Engineer: The target is the 50S ribosomal protein L7ae family protein from Mesoaciditogaceae.

Target sequence: MEDRDASVHGRRVQRFMKEKDEKQILGMLGFAAKTGKIVLGQKALKSYITNFQSDKILIFASDRGESVDSLIKKCKSNNVPFVKLNCDKKTIGKAVGKAEVSAVGIIESTFVSGIKKIIYDDSTGGI

Starting nanobody, numbered sequentially: QVQLQESGGGLVQAGGSLRLSCAASGRTSSIALMGWFRQAPGTEREFVAAIKWRSGSTYYADSVKGRFTISIDKAKNTVYLQMNSLKPEDTAVYYCAASESLAYEDDFDYWGQGTQVTVSS

Backbone model:
């Protein structure tokens, strides 16, 4: 079994989100982080999923570990929407002022609504 | 949490058409993306087409572009695959799939049982 860096042994992945839309989500994360409106860490995210009473969304990195997959299961159980980005945890980390971030929640309803629109409504529209 | 039921498969001559349907039930409000995959005997399952539930934006594998059209009827919670100009190479079991996420095709959360499409020469 290979446990080396998978970047050399790439897997073809169909992408259903445009690069500009991912950049927009990262920008919204940056603003949310600067105003203290994000949730980080396993314990805090589990509580956010089950207890936060406002509109919610979790955002996951592409290279997330198996421990973060339990958060995805919890999102499904609690009807919490989530998005899996193509970018890695270093990229999300930089957006929120950290080294690496595998998962992040958002407390600000305006940013949650904006990200949901990108996920569900596709900002580019069809022609 | 979401159940998917395909229908519309069958036997058709090359050059012919079929329309597949997939009815979704259960907690359908969480669906972001629906799509179709197919698997022929002895091959890996492959992506065919997908549609974003709310916007209607569509995505197709190169092998089916121009021949297949994916569409939705939100009132019936149903996705369709109109398959035209069918070729023997299109012979496969076709699976409906749904996802609560939009980033990767291998992250589909829910799968139907499949419907056989056979294209005879």
């Amino acid at each position: 079994m290979e446990d080396r860096d998978a970047s050399v042994h790439g897997r073809r992945v169909q992408r259903f989100m445009k690069e500009k839309d991912e950049k927009q989500i990262l920008g919204m994360l940056g603003f949310a982080a600067k105003t203290g409106k994000i949730v980080l860490g396993q314990k805090a995210l589990k509580s956010y999923i089950t207890n936060f009473q406002s509109d919610k969304i979790l955002i996951f990195a592409s290279d997330r570990g198996e421990s973060v997959d339990s958060l995805i299961k919890k999102c499904k159980s609690n009807n919490v929407p989530f998005v899996k980005l193509n970018c890695d945890k270093k990229t999300i980390g930089k957006a929120v002022g950290k080294a690496e971030v595998s998962a992040v929640g958002i407390i600000e309803s305006t940013f949650v609504s904006g990200i949901k629109k990108i996920i569900y409504d596709d900002s580019t529209g069809g022609i | 949490q979401v159940q998917l039921q395909e229908s519309g498969g069958g036997l058709v001559q090359a050059g012919g058409s079929l329309r597949l349907s997939c009815a979704a039930s259960g907690r359908t409000s969480s669906i972001a993306l629906m799509g179709w995959f197919r698997q022929a005997p002895g091959t890996e399952r492959e992506f065919v087409a997908a549609i974003k539930w709310r916007s209607g934006s569509t995505y197709y594998a190169d092998s089916v572009k121009g021949r297949f059209t994916i569409s939705i009827d939100k009132a019936k919670n149903t996705v369709y695959l109109q398959m035209n100009s069918l070729k023997p190479e299109d012979t496969a079991v076709y699976y409906c799939a749904a996802s609560e996420s939009l980033a990767y095709e291998d992250d589909f959360d829910y799968w139907g049982q499949g419907t056989q499409v056979t294209v005879s020469s």

Analyst: Every gain, loss or lack of change discussed here, like every structure, is a computational estimate and not a measurement.

Engineer: What does S101G do in the binder's CDR3?

Analyst: Predicted binding is essentially unchanged, so the starting design remains the running best. Ser101 rests against target Phe82, whereas glycine only grazes that area. The pose shifts, gaining backbone hydrogen bonds elsewhere but losing the salt bridge from binder Asp109 to target Lys76, changes that may cancel out.

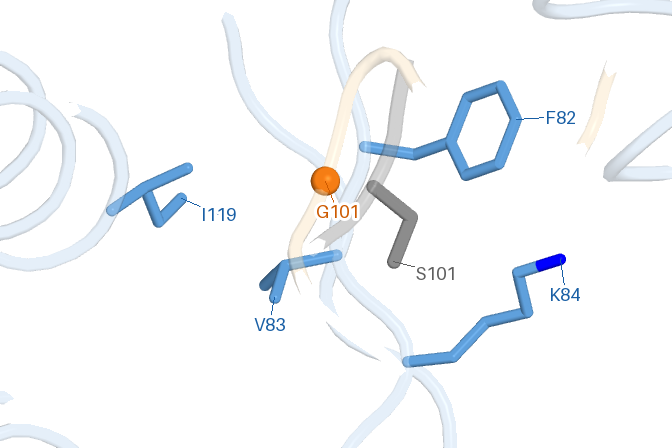
S101G near target Phe82, Val83 and Ile119, with the old side chain in gray, the new in orange and target residues in blue. In every panel, a dashed line is a polar contact in that particular model; a bond that most other predictions lack is treated as absent in the text.

Engineer: And S101M/A103S, both in CDR3?

Analyst: This variant scores below the running best. Binder Ser101 and Ala103 lie against target Phe82 and Lys84 respectively. Both replacements are larger, so crowding is possible, but no reliable pose emerges to show it or to single out either substitution.

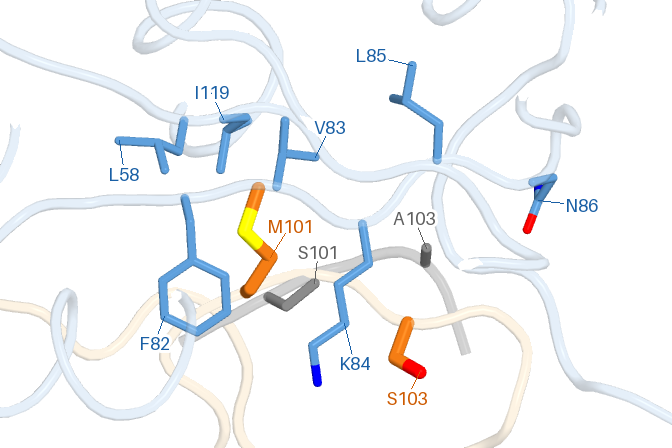
S101M/A103S laid onto the earlier pose, near target Phe82, Val83 and Lys84.

Engineer: What about K52I in CDR2?

Analyst: Predicted binding is weaker. Binder Lys52 forms a salt bridge with target Asp122 and a hydrogen bond to the backbone of target Phe16. The variant's pose is uncertain, but an isoleucine side chain can make neither interaction, which plausibly explains the loss.

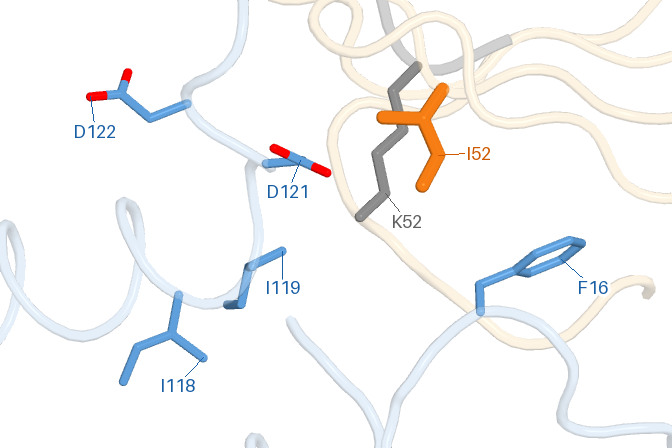
K52I with target Phe16, Asp121 and Asp122.

Engineer: How does L33H/S55D/D107K, one substitution in each CDR, fare?

Analyst: It is computed to be strongly unfavorable, with no dependable pose. Binder Leu33 loses its nonpolar character beside target Phe16, Ser55 becomes an acid next to target Asp121, and the charge of Asp107 is reversed where it pairs with target Lys84. Like-charge repulsion is a reasonable suspect, though the three effects cannot be separated.

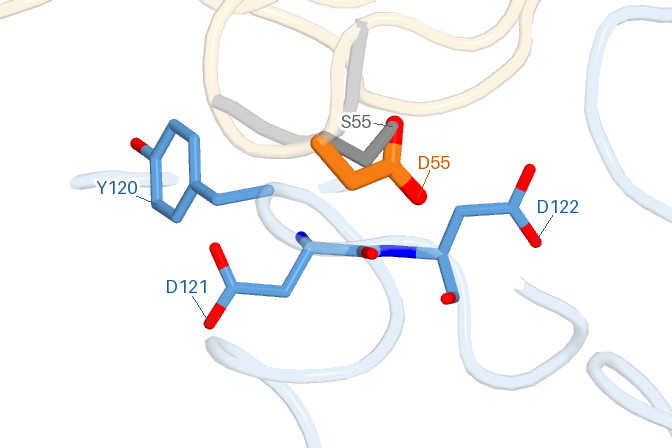
S55D laid onto the earlier pose, beside target Tyr120, Asp121 and Asp122.

Engineer: What happens with R27W/R54T?

Analyst: The pair scores below the running best. In the binder, Arg27 of CDR1 hydrogen-bonds to target Asn79, and Arg54 of CDR2 leans on target Tyr120. Losing either long, charged side chain could matter, but the model cannot place this variant with confidence.

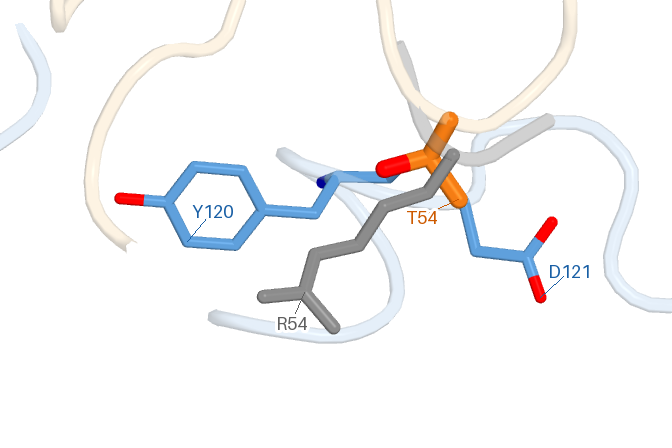
R54T beside target Tyr120 and Asp121.

Engineer: And L33M alone?

Analyst: It scores level with the running best and is not kept. Methionine in CDR1 sits against target Phe16 just as leucine does, although binder Tyr104 loses touch with target Val13. Either nonpolar side chain seems adequate here.

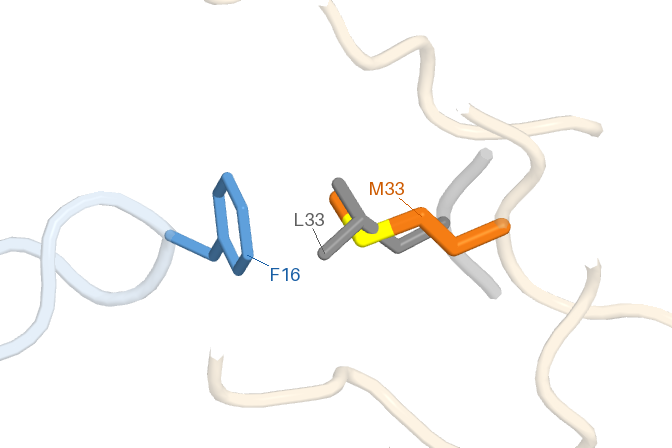
L33M beside target Phe16.

Engineer: What does Y104F/D106N/D107L do in CDR3?

Analyst: Predicted binding weakens, and the pose is unresolved. Binder Tyr104 contacts target Val13 and Ser62 and hydrogen-bonds to the backbone of Leu85. Binder Asp106 has no stable partner, while Asp107 pairs with target Lys84. Removing a hydroxyl and two negative charges near that lysine may cost polar interactions.

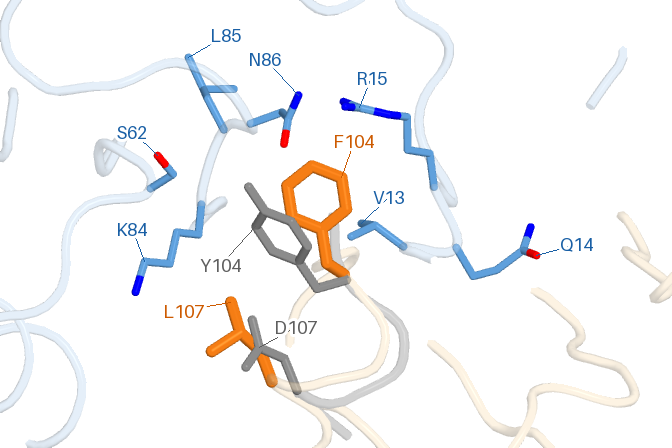
Y104F and D107L near target Val13, Ser62, Lys84 and Leu85.

Engineer: How about A32F/S101T/A103S?

Analyst: The effect is computed to be neutral, so the starting design stays. Phenylalanine at CDR1 position 32 touches target Tyr120, as alanine does. Binder Thr101 only brushes target Phe82, and Ser103 leaves target Lys84 to skim Gln14 and Phe16. Evidently A103S can be tolerated in some combinations.

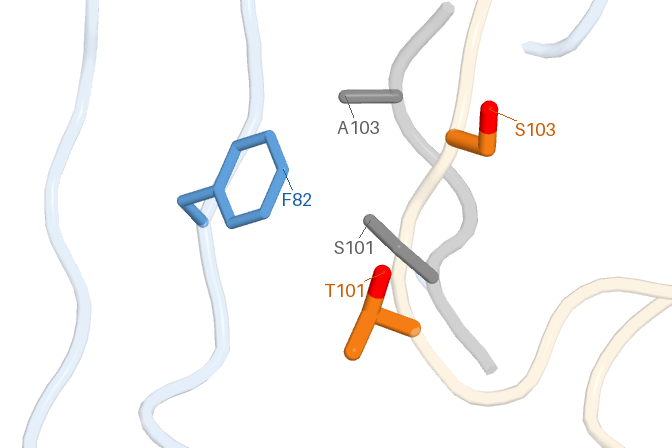
A103S and S101T near target Phe82, with the old binder laid onto the new pose.

Engineer: And A32I/A103G?

Analyst: Predicted binding is stronger, making this the new running best. Binder Ile32 keeps the contact with target Tyr120, while Gly103 sits only lightly against the target, including Lys84. CDR2 also changes partners: Lys52 gives up target Phe16 and Asp122 for Asp121, Ser57 hydrogen-bonds to Asp121, and Arg54 pairs with Asp122. Glycine may let CDR3 settle differently, but neither substitution is tested alone.

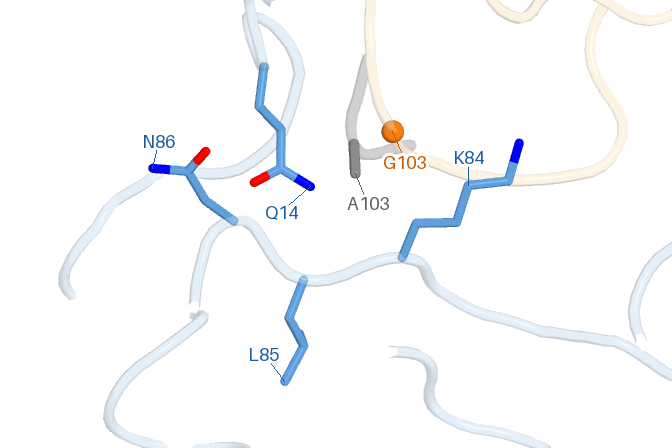
A103G near target Gln14, Lys84 and Leu85.

Engineer: What comes of A50V/K52N in CDR2?

Analyst: It scores far below the running best and yields no trustworthy pose. Binder Ala50 lies against target Phe16, where valine may be too bulky. Asparagine at 52 is shorter than lysine and has no charge to complement target Asp121. Either could contribute.

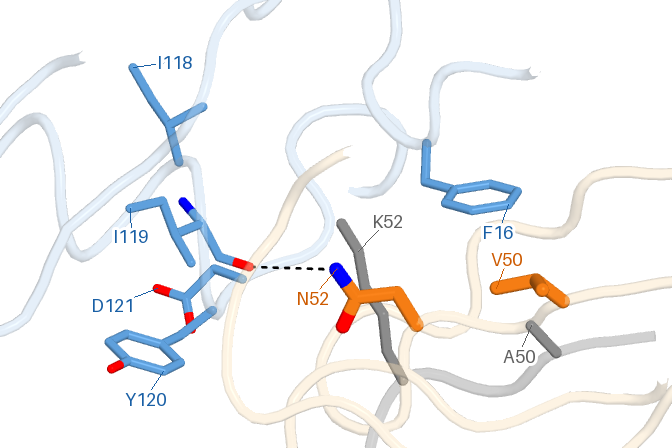
A50V/K52N near target Phe16 and Asp121.

Engineer: What about S57T/S101L/Y104D?

Analyst: This variant is computed to be favorable and becomes the running best. Binder Thr57 preserves the hydrogen bond to target Asp121. Leu101 extends the contact from target Phe82 to Val83 and Lys84. Asp104 trades tyrosine's hydrogen bond to target Leu85 for a salt bridge with Lys84, and touches Val13 and Arg15. Broader nonpolar contact and matched charges are both plausible contributors, and binder Lys52 also gains a salt bridge with target Asp121.

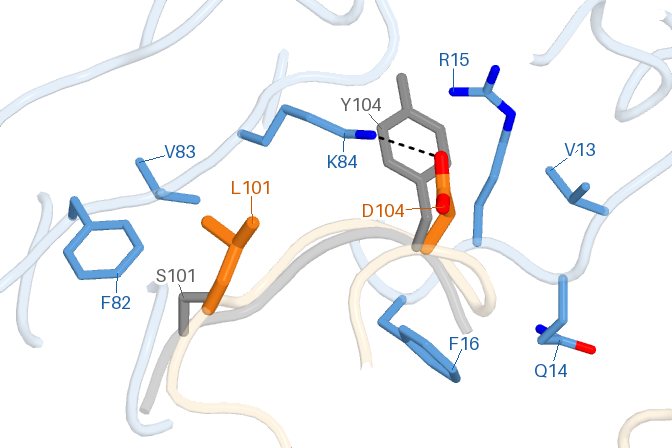
Y104D and S101L with target Val13, Arg15, Phe82, Val83 and Lys84.

Engineer: And E105L in CDR3?

Analyst: Predicted binding is weaker. Binder Glu105 forms a salt bridge with target Arg11 and hydrogen bonds with the backbone of Gln14. Leucine merely rests against target Gln14 and Phe16, and the backbone bond from binder Gly103 to Phe16 also disappears. The glutamate appears to help anchor this part of the loop.

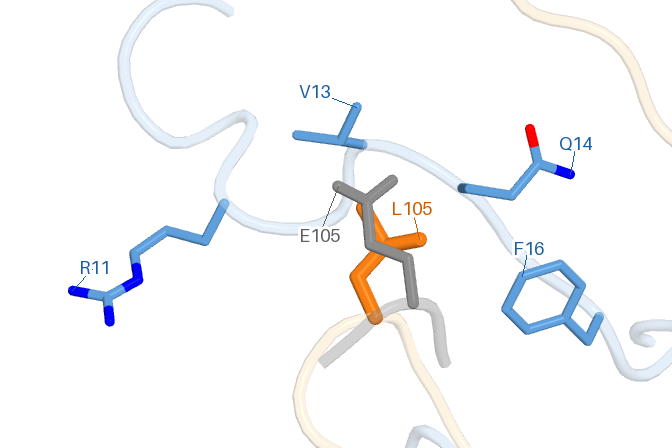
E105L with target Arg11, Val13, Gln14 and Phe16.

Engineer: How does R27Y/T57S/D109K do?

Analyst: It scores below the running best. Three polar links go: binder Arg27 to target Asn79, Thr57 to target Asp121, and CDR3 Asp109 to target Lys76. The pose shifts, and new CDR1 contacts with the target's C-terminal tail apparently do not compensate. Serine at 57 reaches Asp121 in an earlier design, so its slipping away here may reflect the shift.

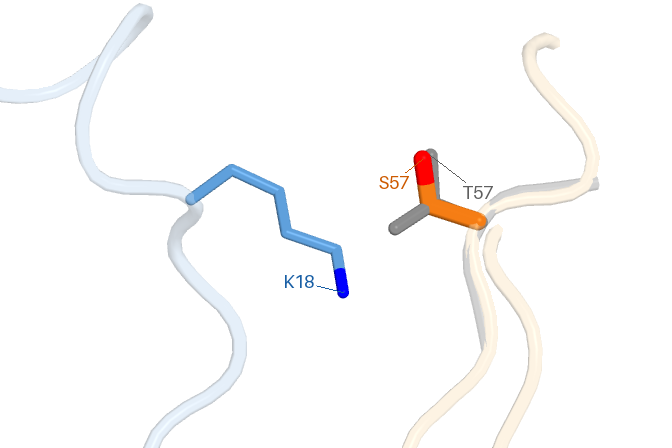
T57S near target Lys18, with the old binder laid onto the new pose.

Engineer: What about T57V/G103S?

Analyst: Predicted binding is much weaker. Valine has threonine's shape without its hydroxyl, and binder position 57 loses its hydrogen bond to target Asp121. Binder Ser103 only grazes target Phe16, where glycine makes a backbone hydrogen bond. Binder Ser55 also lets go of Asp121. With CDR2 and CDR3 both loosened, the blame cannot be apportioned.

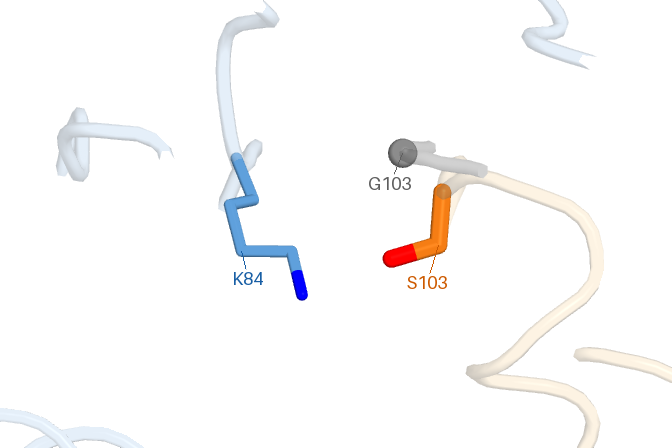
G103S near target Lys84.

Engineer: And S55G in CDR2?

Analyst: It scores above the running best and takes its place. Binder Ser55 hydrogen-bonds to target Asp121, whereas glycine forms a backbone-to-backbone bond with target Tyr120. Binder Thr57 adds a backbone bond to Asp121, although Lys52 loses its salt bridge there. Glycine's flexibility probably lets the loop fit the target's main chain more closely.

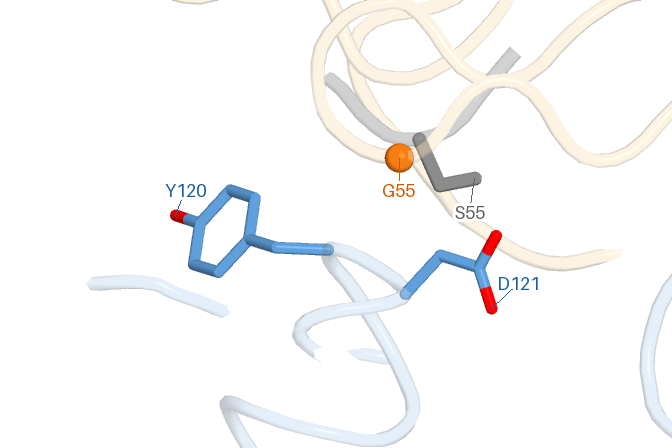
S55G with target Tyr120 and Asp121.

Engineer: What does F108L do in CDR3?

Analyst: It is computed to be unfavorable. Binder Phe108 presses against target Phe16, while leucine finds no lasting partner. The pose shifts, and binder Ile32 loses contact with target Ile119. Being nonpolar seems insufficient here, perhaps because the ring's reach is needed.

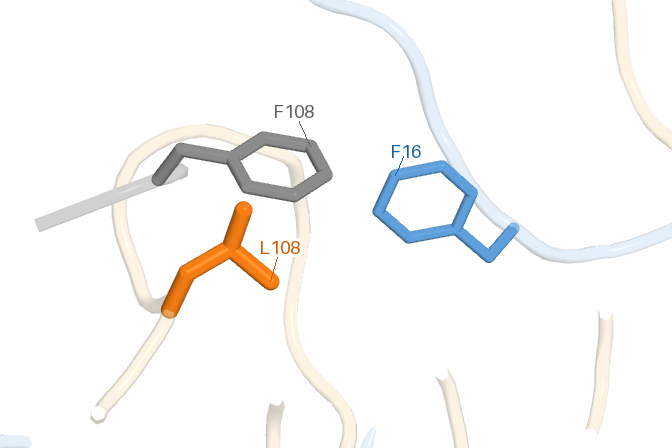
F108L beside target Phe16.

Engineer: How about T57Y/G103K?

Analyst: Predicted binding is far weaker, with no credible pose. Binder Thr57 makes two hydrogen bonds to target Asp121, and Gly103 bonds to the backbone of target Phe16. Large side chains could disrupt either close approach, and the lysine adds positive charge near target Lys84.

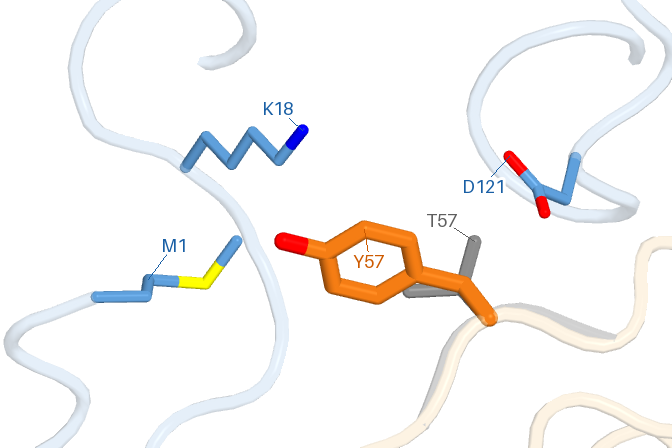
T57Y laid onto the earlier pose, near target Met1, Lys18 and Asp121.

Engineer: And L102Y in CDR3?

Analyst: The variant scores far below the running best. Binder Leu102 nestles against target Phe16, Val83 and Ile118. Tyrosine keeps the backbone bond with target Lys84, reaches Met17 and Ile119 instead of Ile118, and even adds a hydrogen bond to the Phe16 backbone. However, binder Glu100 loses its salt bridge with target Lys76. The larger ring may displace the loop, but the contacts do not fully explain so large a drop.

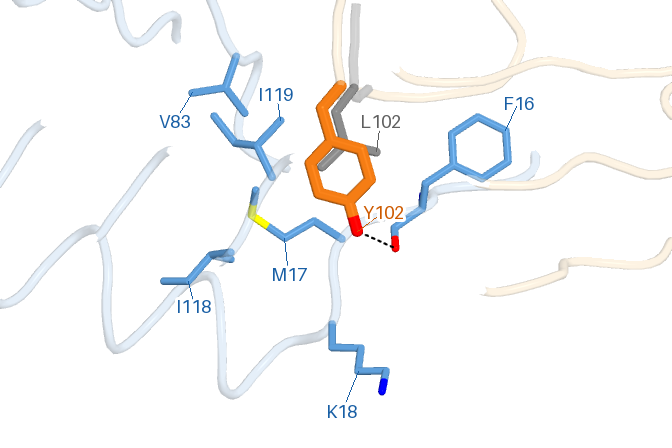
L102Y among target Phe16, Met17, Val83, Ile118 and Ile119.

Engineer: Which design is best overall?

Analyst: The one carrying A32I/S55G/S57T/S101L/A103G/Y104D. Its predicted binding is much stronger than the starting design's, and its modelled interface is moderately confident.

Its sequence is: QVQLQESGGGLVQAGGSLRLSCAASGRTSSIILMGWFRQAPGTEREFVAAIKWRGGTTYYADSVKGRFTISIDKAKNTVYLQMNSLKPEDTAVYYCAASELLGDEDDFDYWGQGTQVTVSS

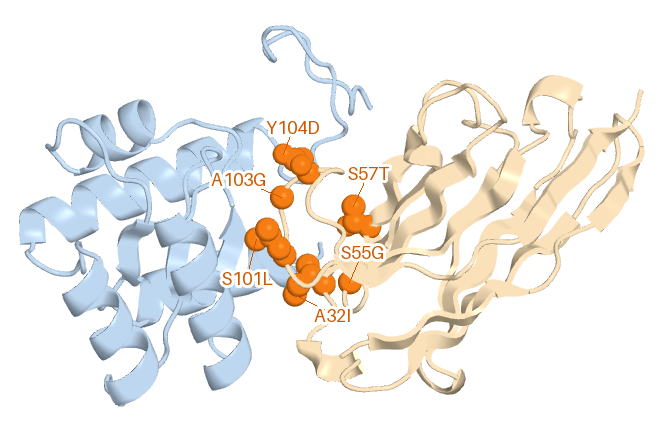
The whole final complex, with the target in pale blue, the binder in pale orange and side chains that differ from the start as orange spheres.

Engineer: What does this target want from a binder?

Analyst: The predictions favor a nonpolar center around target Phe16, enclosed by binder Leu33, Phe47, Ala50, Tyr59, Leu102 and Phe108. Single substitutions support leucine over tyrosine at 102 and phenylalanine over leucine at 108, while 33 also accepts methionine. Binder Leu101 along target Phe82 to Lys84, and Ile32 against target Ile119 and Tyr120, extend the packing, though both arrive with other substitutions.

They also favor backbone hydrogen bonds, with binder Gly55 meeting target Tyr120 and Gly103 meeting Phe16. The evidence is direct for 55 and comes only from combinations for 103.

Charges at the edges should be complementary. CDR3 offers acids at 100 and 104 to 107 to target Lys76, Lys84, Arg11 and Arg64, with the glutamate at 105 supported individually. CDR2 faces target Asp121 and Asp122 with Lys52, Arg54 and the small hydroxyl-bearing Thr57.

The predictions argue against nonpolar replacements at binder positions 52 and 105 and against a bulky ring at 102. Less certainly, they also disfavor large side chains at 57 or 103, and any charge that faces its like on the target.